# Tuning a minibinder against a Clostridium tetani oxidoreductase

The target is an SDR family oxidoreductase from Clostridium tetani.

Target sequence: MRYTYIGLTRAMAASYTQFGITTNAVCPGLFESEMTADTLFKAEEFMKMYNGLCPASRPGARGELNAPILFFASEGAGYVSGQYLLVDGGFSIV

Starting minibinder: QHLIQDFSSLDELVEFAQKSGEPSVAFESGGNVIRVPNLNKMSKDSPEFKLFKDFFRKFIKAKSLESKRRVFESFLRENPEYFQ

Backbone model:
């Protein structure tokens, strides 16, 4: 069985939204917390390329997933279910 | 932000929401943000509260996409009266 993560999110939303329970996905791009020692050795070359391609010209910072999560969690978002949000500085558009 | 950060169990999240005055409880697991309205006001004896609490505990503990999917599919199969 081959479900994408978005596929599971949508299936749960289809089943649970009738109870007022919403399910949405936050899909992060490159974030600073993903860097390792090996990544740091290659980081200057990779990051020059990444920053040049990414519209935001940088990776996401640790706290930059908080607002998307809080939006989906908010009292006003009860009609938002089965959705996903790319938090990637615009990288997926290019 | 307090609704999602560092909670390891649903009971802790519900208690936090009740103290903060938030009418709903939300958590993130495996990229999914799940918002449960009025959980802090639900009767703890209600079948729905017990049912979803058990699901969410298992869902949070499941580490992979595959195991999370199996938790969800088993939940639907075992509770057909709630899901059409």
């Amino acid at each position: 069985m081959r479900y994408t993560y978005i596929g599971l999110t949508r299936a749960m939303a289809a089943s649970y939204t009738q109870f007022g329970i919403t399910t949405n996905a936050v899909c992060p791009g490159l974030f600073e917390s993903e860097m390792t020692a090996d990544t740091l050795f290659k980081a200057e070359e990779f990051m020059k390329m990444y920053n040049g391609l990414c519209p935001a010209s940088r990776p996401g910072a640790r706290g930059e997933l908080n607002a998307p999560i809080l939006f989906f969690a908010s009292e006003g978002a009860g009609y938002v279910s089965g959705q996903y949000l790319l938090v990637d500085g615009g990288f997926s558009i290019v | 932000q307090h609704l999602i950060q560092d909670f390891s169990s649903l009971d802790e999240l519900v208690e936090f929401a009740q103290k903060s005055g938030e009418p709903s409880v939300a958590f993130e697991s495996g990229g999914n943000v799940i918002r449960v309205p009025n959980l802090n006001k639900m009767s703890k004896d209600s079948p729905e509260f017990k049912l979803f609490k058990d699901f969410f505990r298992k869902f949070i503990k499941a580490k992979s996409l595959e195991s999370k999917r199996r938790v969800f599919e088993s939940f639907l199969r075992e509770n057909p009266e709630y899901f059409q």

All structures and changes in binding described here are computed predictions, not measurements.

## Trial 1: R35→N + F75→I

This pair underperforms the starting design in silico and is dropped. R35, on the binder's second strand, forms a salt bridge with target E75 and a hydrogen bond to the backbone of target S74. The short, neutral asparagine loses both, though its backbone still pairs with target T22, and binder S24 also lets go of E75. On the binder's third helix, I75 only grazes target Y16, where the phenylalanine packed. Either replacement could be responsible.

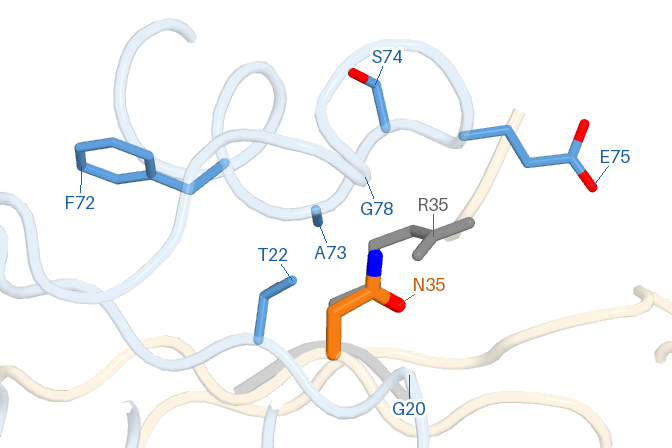
R35→N near target T22, S74 and E75, with the old side chain gray, the new one orange and target residues blue. Here and below, any dashes link polar atoms that lie close in one sampled model; the text follows the consensus of the predictions, so the two can differ.

## Trial 2: L65→P

The modelled interface deteriorates sharply, so the starting design remains the current lead. L65, in the binder's third helix, rests against target Y5 and L8. The proline variant cannot be placed reliably on the target. Proline has less nonpolar reach than leucine and lacks a backbone NH, so it may disturb both the packing and the helix.

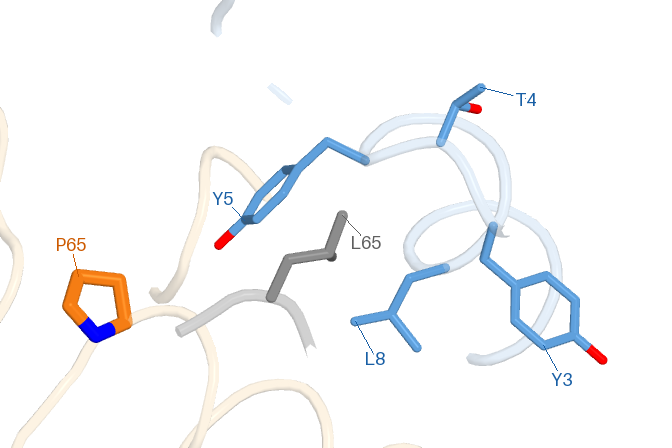
L65→P laid onto the earlier design's pose, beside target Y5 and L8.

## Trial 3: R35→D

Aspartate underperforms the current lead by a wide margin in silico. No dependable pose emerges, but charge offers a likely explanation: the binder's positive partner for target E75 becomes a short, negative side chain that would repel it.

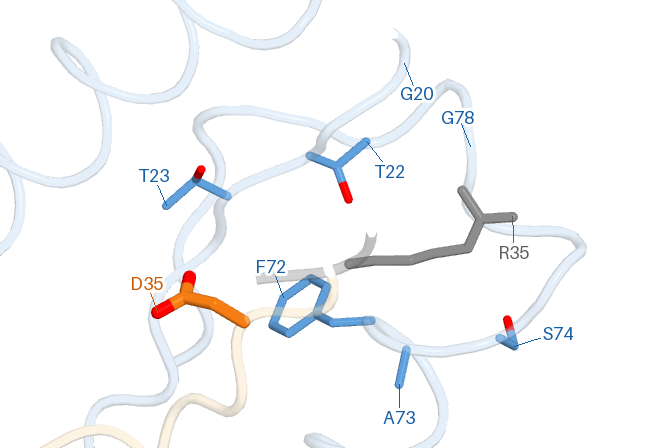
R35→D laid onto the earlier design's pose, near target T22, A73 and S74.

## Trial 4: F52→K + L76→I

With these replacements the modelled interface deteriorates severely. F52, on the binder's second helix, sits against target Y16, F19 and I21, whereas binder L76 only brushes target S15. The variant's placement is uncertain. Putting a charge into that hydrophobic cluster is the likelier culprit, although the pair does not isolate it.

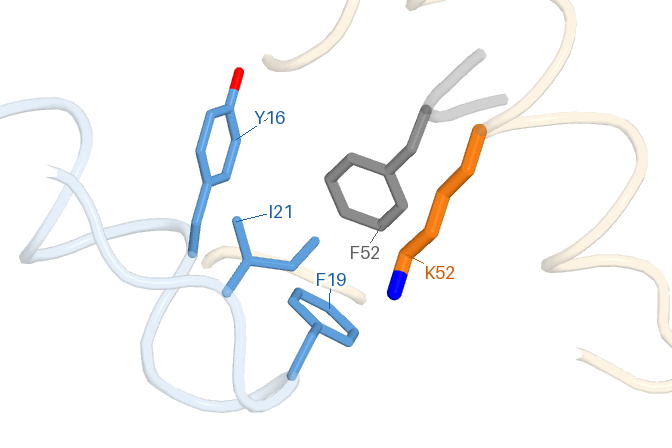
F52→K laid onto the earlier design's pose, with target Y16, F19 and I21.

## Trial 5: S24→N + F72→M

In silico, this variant underperforms the current lead badly. Binder S24 hydrogen-bonds from a loop to target E75, and binder F72, on the third helix, lies across target L8, A11, M12, S15 and Y16. Flexible methionine may be a poor substitute for that broad ring, but without a trustworthy pose the two effects cannot be separated.

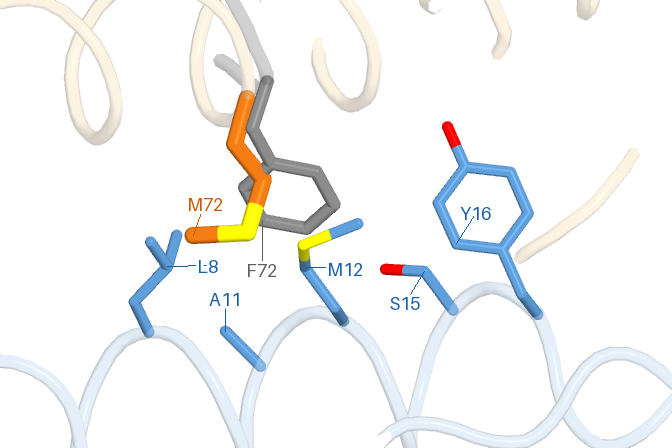
F72→M beside target L8, A11, M12, S15 and Y16.

## Trial 6: E28→L + F72→M

The modelled interface deteriorates steeply, and the current lead stands. E28, on the binder's first strand, hardly reaches target I69, so it has little direct contact to lose. The variant again finds no convincing pose. Suspicion falls on the replacement shared with trial 5, at binder F72, though methionine is not tested alone.

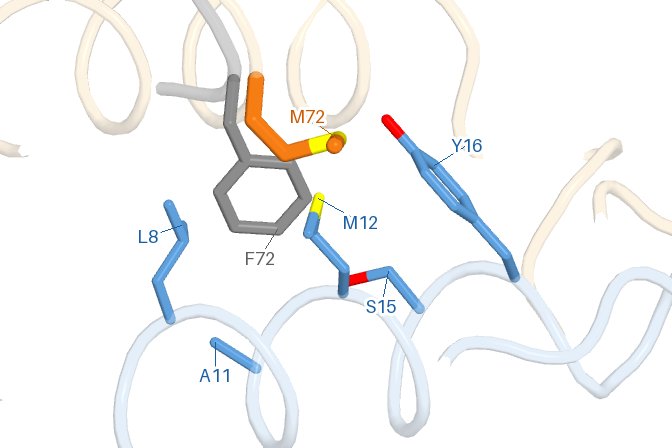
F72→M laid onto the earlier design's pose, against target L8, M12 and Y16.

## Trial 7: N32→H + Y82→F

This pair outperforms the starting design in silico and becomes the current lead. On the binder's second strand, N32 hydrogen-bonds to target T9 and touches M12. Histidine keeps the bond and lays its ring against target Y5 and T9 instead. Nearby, the backbone of binder G31 gains a hydrogen bond to Y5 and binder E28 settles against target I69, while binder F59 loses touch with target L8.

In the binder's terminal loop, F82 meets target F19 as the tyrosine did, so the hydroxyl seems dispensable. The visible gains cluster around H32, but the credit belongs to the pair.

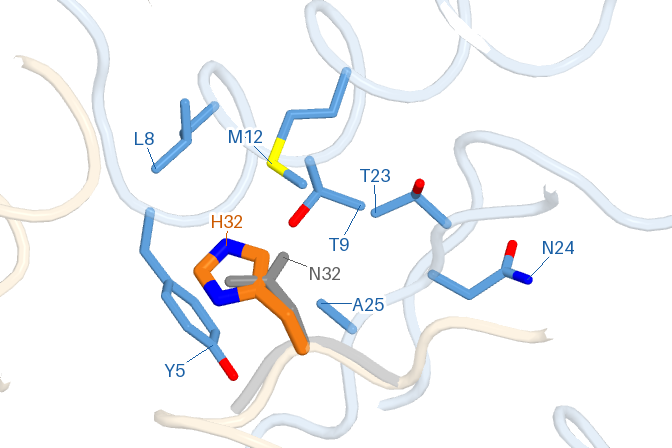
N32→H with target Y5, T9 and M12.

## Trial 8: L76→Y

Tyrosine underperforms the current lead heavily in silico and is discarded. At this position in the binder's third helix, both side chains only skim target S15, so the contacts do not explain the drop.

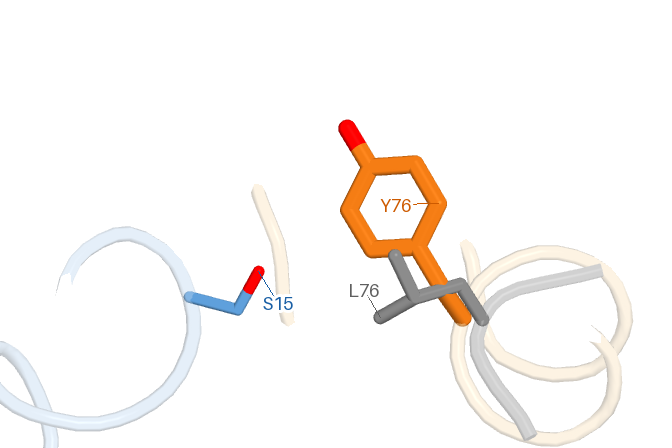
L76→Y next to target S15.

## Trial 9: E48→L

The modelled interface improves, and L48 joins the current lead. Glutamate, on the binder's second helix, scarcely meets target F19, whereas leucine packs against it. A nonpolar side chain probably suits this aromatic ring better, extending the cover that binder F52, F82 and F83 already provide.

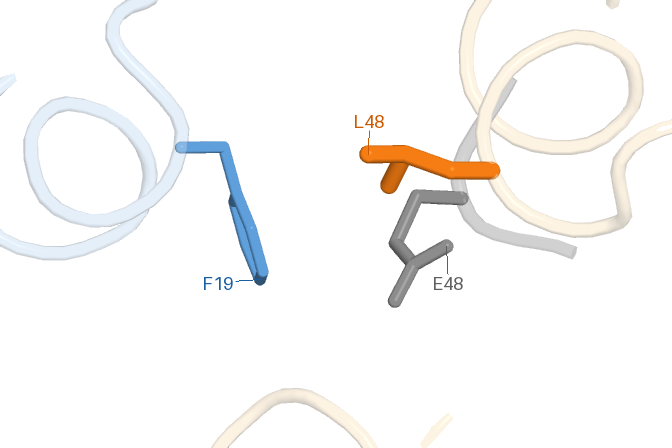
E48→L beside target F19.

## Trial 10: F72→T

This single replacement makes the modelled interface deteriorate drastically. In the current lead, binder F72 reaches target Y3 as well as L8, A11, M12, S15 and Y16. The threonine variant has no reliable pose. Small, polar and branched near the backbone, threonine is unlikely to fill that space. Together with the methionine trials, this suggests a need for a large, flat side chain.

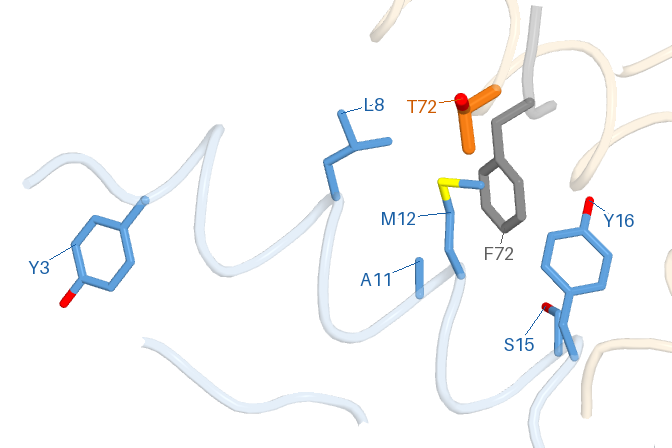
F72→T among target Y3, L8, M12 and Y16.

## Trial 11: R69→V + F75→N

The combination outperforms the current lead in silico, and both replacements, which lie in the binder's third helix, are carried forward. R69 leans on target Y3, while the compact valine touches both Y3 and L8. N75 trades the phenylalanine's packing for a hydrogen bond to target Y16, a polar contact that the isoleucine of trial 1 could not offer.

Elsewhere, binder L65 picks up target T4, and target A73 exchanges its contact with binder R35 for one with V33. Neither replacement can be credited alone.

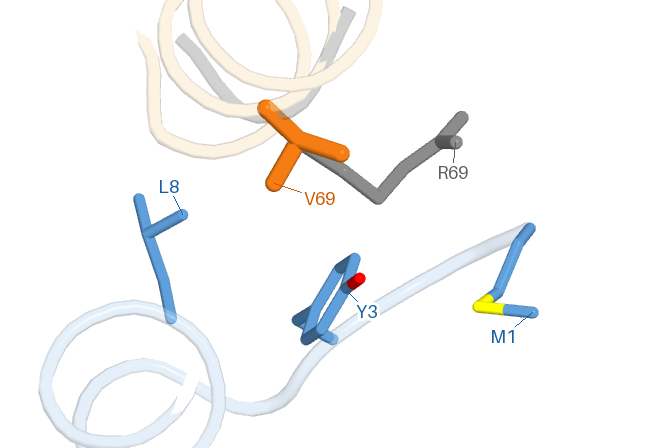
R69→V near target M1, Y3 and L8.

## Trial 12: P23→H + V36→W

The modelled interface is essentially unchanged, and the current lead is retained. In a binder loop, H23 remains as marginal to target E75 as the proline. On the second strand, W36 meets target I21 just as valine does, so the extra bulk finds no new partner. Binder R35 loses a hydrogen bond to the backbone of E75, with no evident net cost.

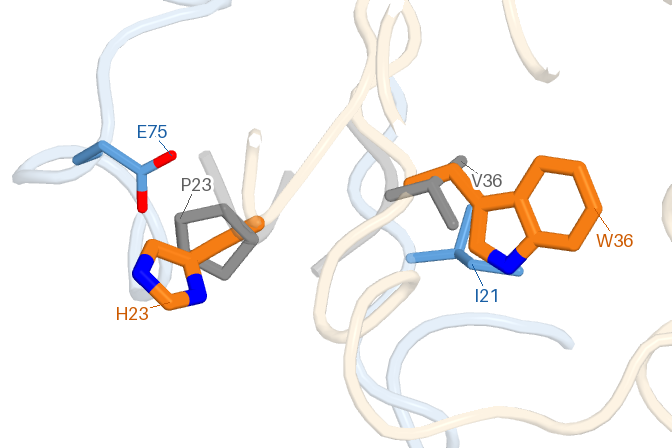
V36→W and P23→H, with target I21 and E75.

## Trial 13: V69→G

Glycine outperforms valine in silico, and this variant takes over as the current lead. Most of the packing between binder position 69 and target Y3 and L8 disappears, but binder E73, a helical turn away, gains a hydrogen bond to Y3. Removing the side chain may give that tyrosine room to meet the glutamate. Glycine usually destabilizes helices, so this is best read as a local effect.

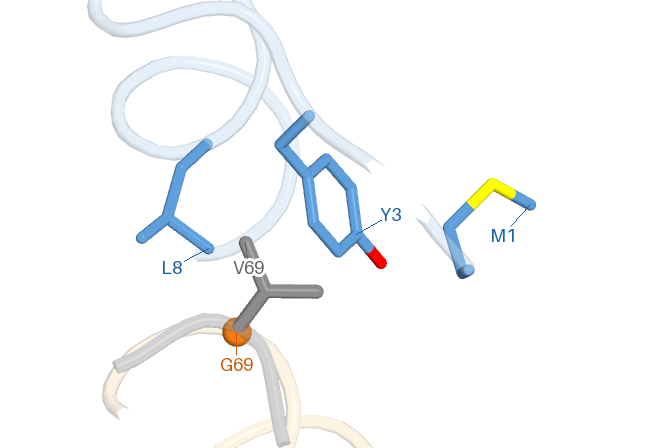
V69→G near target M1, Y3 and L8.

## Trial 14: A26→P

Proline underperforms the current lead dramatically in silico. A26, on the binder's first strand, fits against target A73, and the variant cannot be positioned with any certainty. Proline removes a backbone hydrogen-bond donor and may distort the hairpin that presents the binder's second strand to the target.

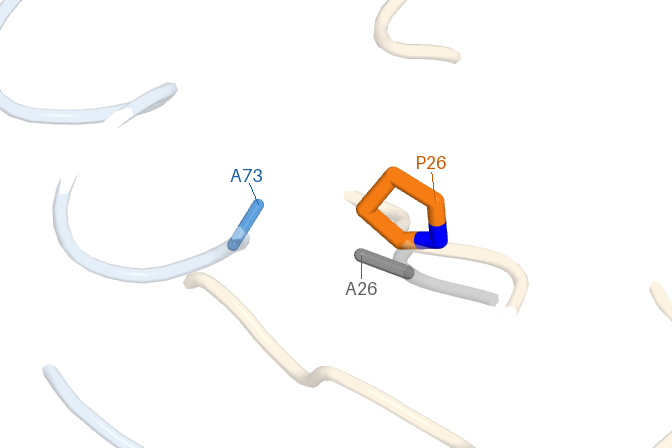
A26→P beside target A73.

## Trial 15: L48→I + F52→E

Here the modelled interface deteriorates greatly, and neither replacement is kept. On the binder's second helix, I48 touches target I21 rather than F19, and E52 holds no consistent contact where phenylalanine engaged target Y16, F19 and I21. Binder Q1 and L3 also lose target S74 and I69, respectively. As in trial 4, a charge in the hydrophobic cluster is the probable cause, though again it has an accompanying replacement.

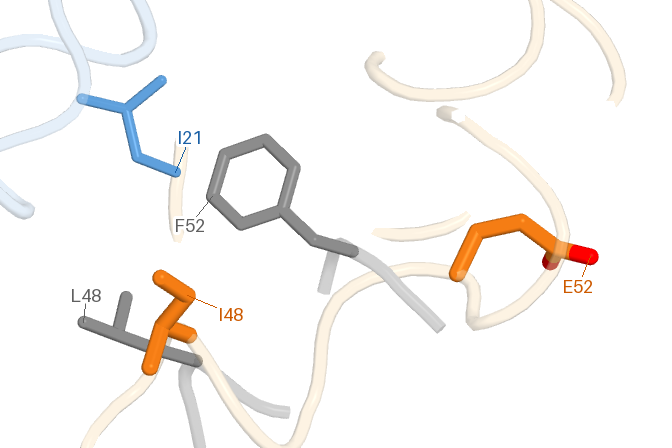
F52→E and L48→I near target I21, with the old binder laid onto the new pose.

## Trial 16: L65→V

In silico, valine underperforms the current lead, so leucine stays. Binder position 65 still touches target Y5 and L8 but swaps T4 for Y3. That shift alone explains little. Leucine's longer reach and greater comfort in a helix may matter, which would also fit the proline result.

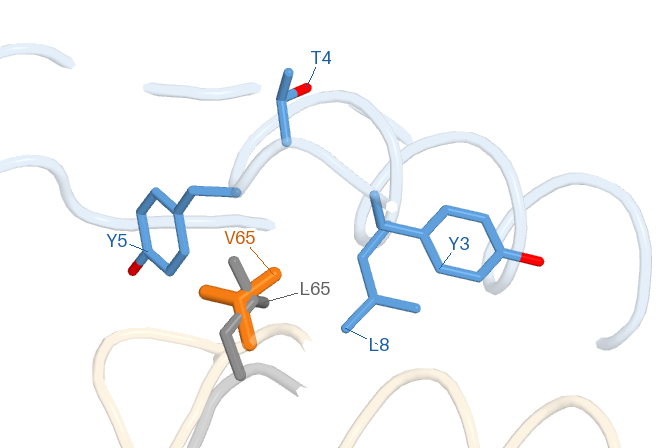
L65→V with target Y3, T4, Y5 and L8.

## Trial 17: S24→H + F55→W

The modelled interface deteriorates relative to the current lead. In its loop, binder H24 keeps serine's hydrogen bonds to target E75 and adds packing. On the binder's second helix, W55 preserves phenylalanine's contacts with target M12 and Y16 and adds a hydrogen bond to Y16, which binder N75 now also presses against. These gains do not account for the outcome: more contacts need not mean stronger predicted binding.

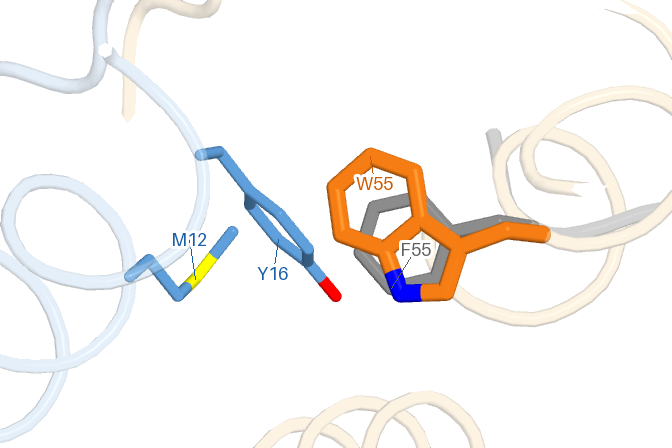
F55→W beside target M12 and Y16.

## Trial 18: R35→K + F83→L

This variant underperforms the current lead in silico and is set aside. Binder K35 keeps the backbone pairing with target T22 and lies against A73, S74 and E75. Despite its charge, it loses arginine's salt bridge and hydrogen bonds to the S74–E75 backbone, perhaps because it lacks the branched guanidinium group.

In the binder's terminal loop, L83 has no lasting contact where phenylalanine covered target S15, Y16 and F19. Binder Q1 gains a contact with E75, but either replacement's losses could outweigh it.

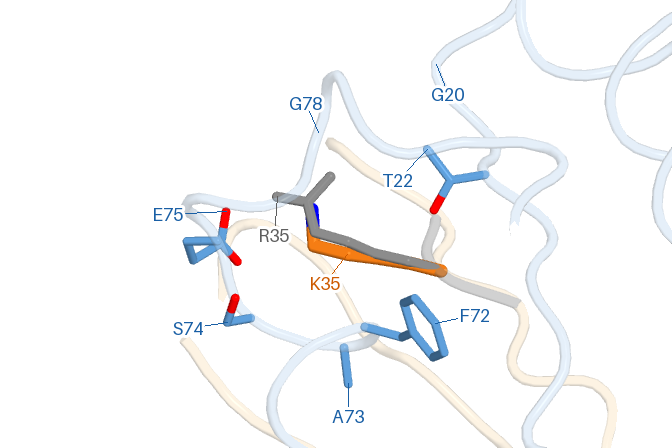
R35→K near target T22, A73, S74 and E75.

## The final design and what the target asks of a binder

The best design is the one from trial 13, which carries N32→H + E48→L + R69→G + F75→N + Y82→F. It far outperforms the starting design in silico, and its interface is predicted with confidence.

Final sequence: QHLIQDFSSLDELVEFAQKSGEPSVAFESGGHVIRVPNLNKMSKDSPLFKLFKDFFRKFIKAKSLESKGRVFESNLRENPEFFQ

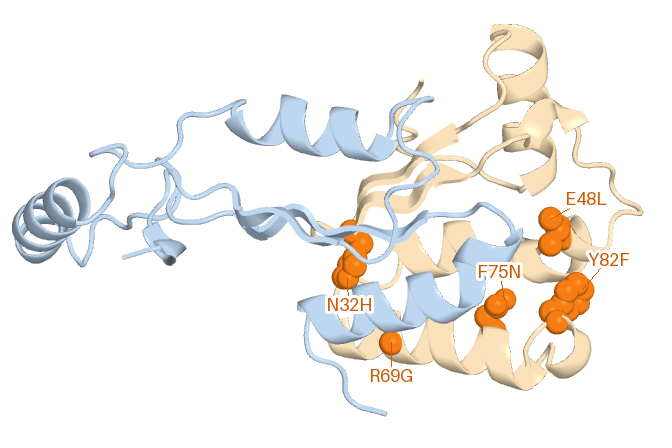
The whole final complex, with the target pale blue, the binder pale orange and side chains that differ from the start as orange spheres.

The predictions favor a binder that pairs backbone to backbone with the target's strand, through binder G31, V33 and R35 against target V26, N24 and T22. Arginine is the preferred residue at 35, where it reaches target S74 and E75. At binder 32, histidine can both pack against target Y5 and hydrogen-bond to T9.

Along the target's helix, the predictions favor hydrophobic cover: binder L65 at target Y5 and L8, F72 across L8 to Y16, and L48, F52 and F83 around F19. The nearby target tyrosines accept polar partners, with binder N75 bonding to Y16 and E73 to Y3 when position 69 is glycine. The evidence for H32, F52, N75, F82 and F83 comes from paired replacements and is less certain.

The predictions argue against proline at binder 26 or 65, a negative charge at 35, either charge at 52, smaller side chains at 65 or 72, and tyrosine at 76.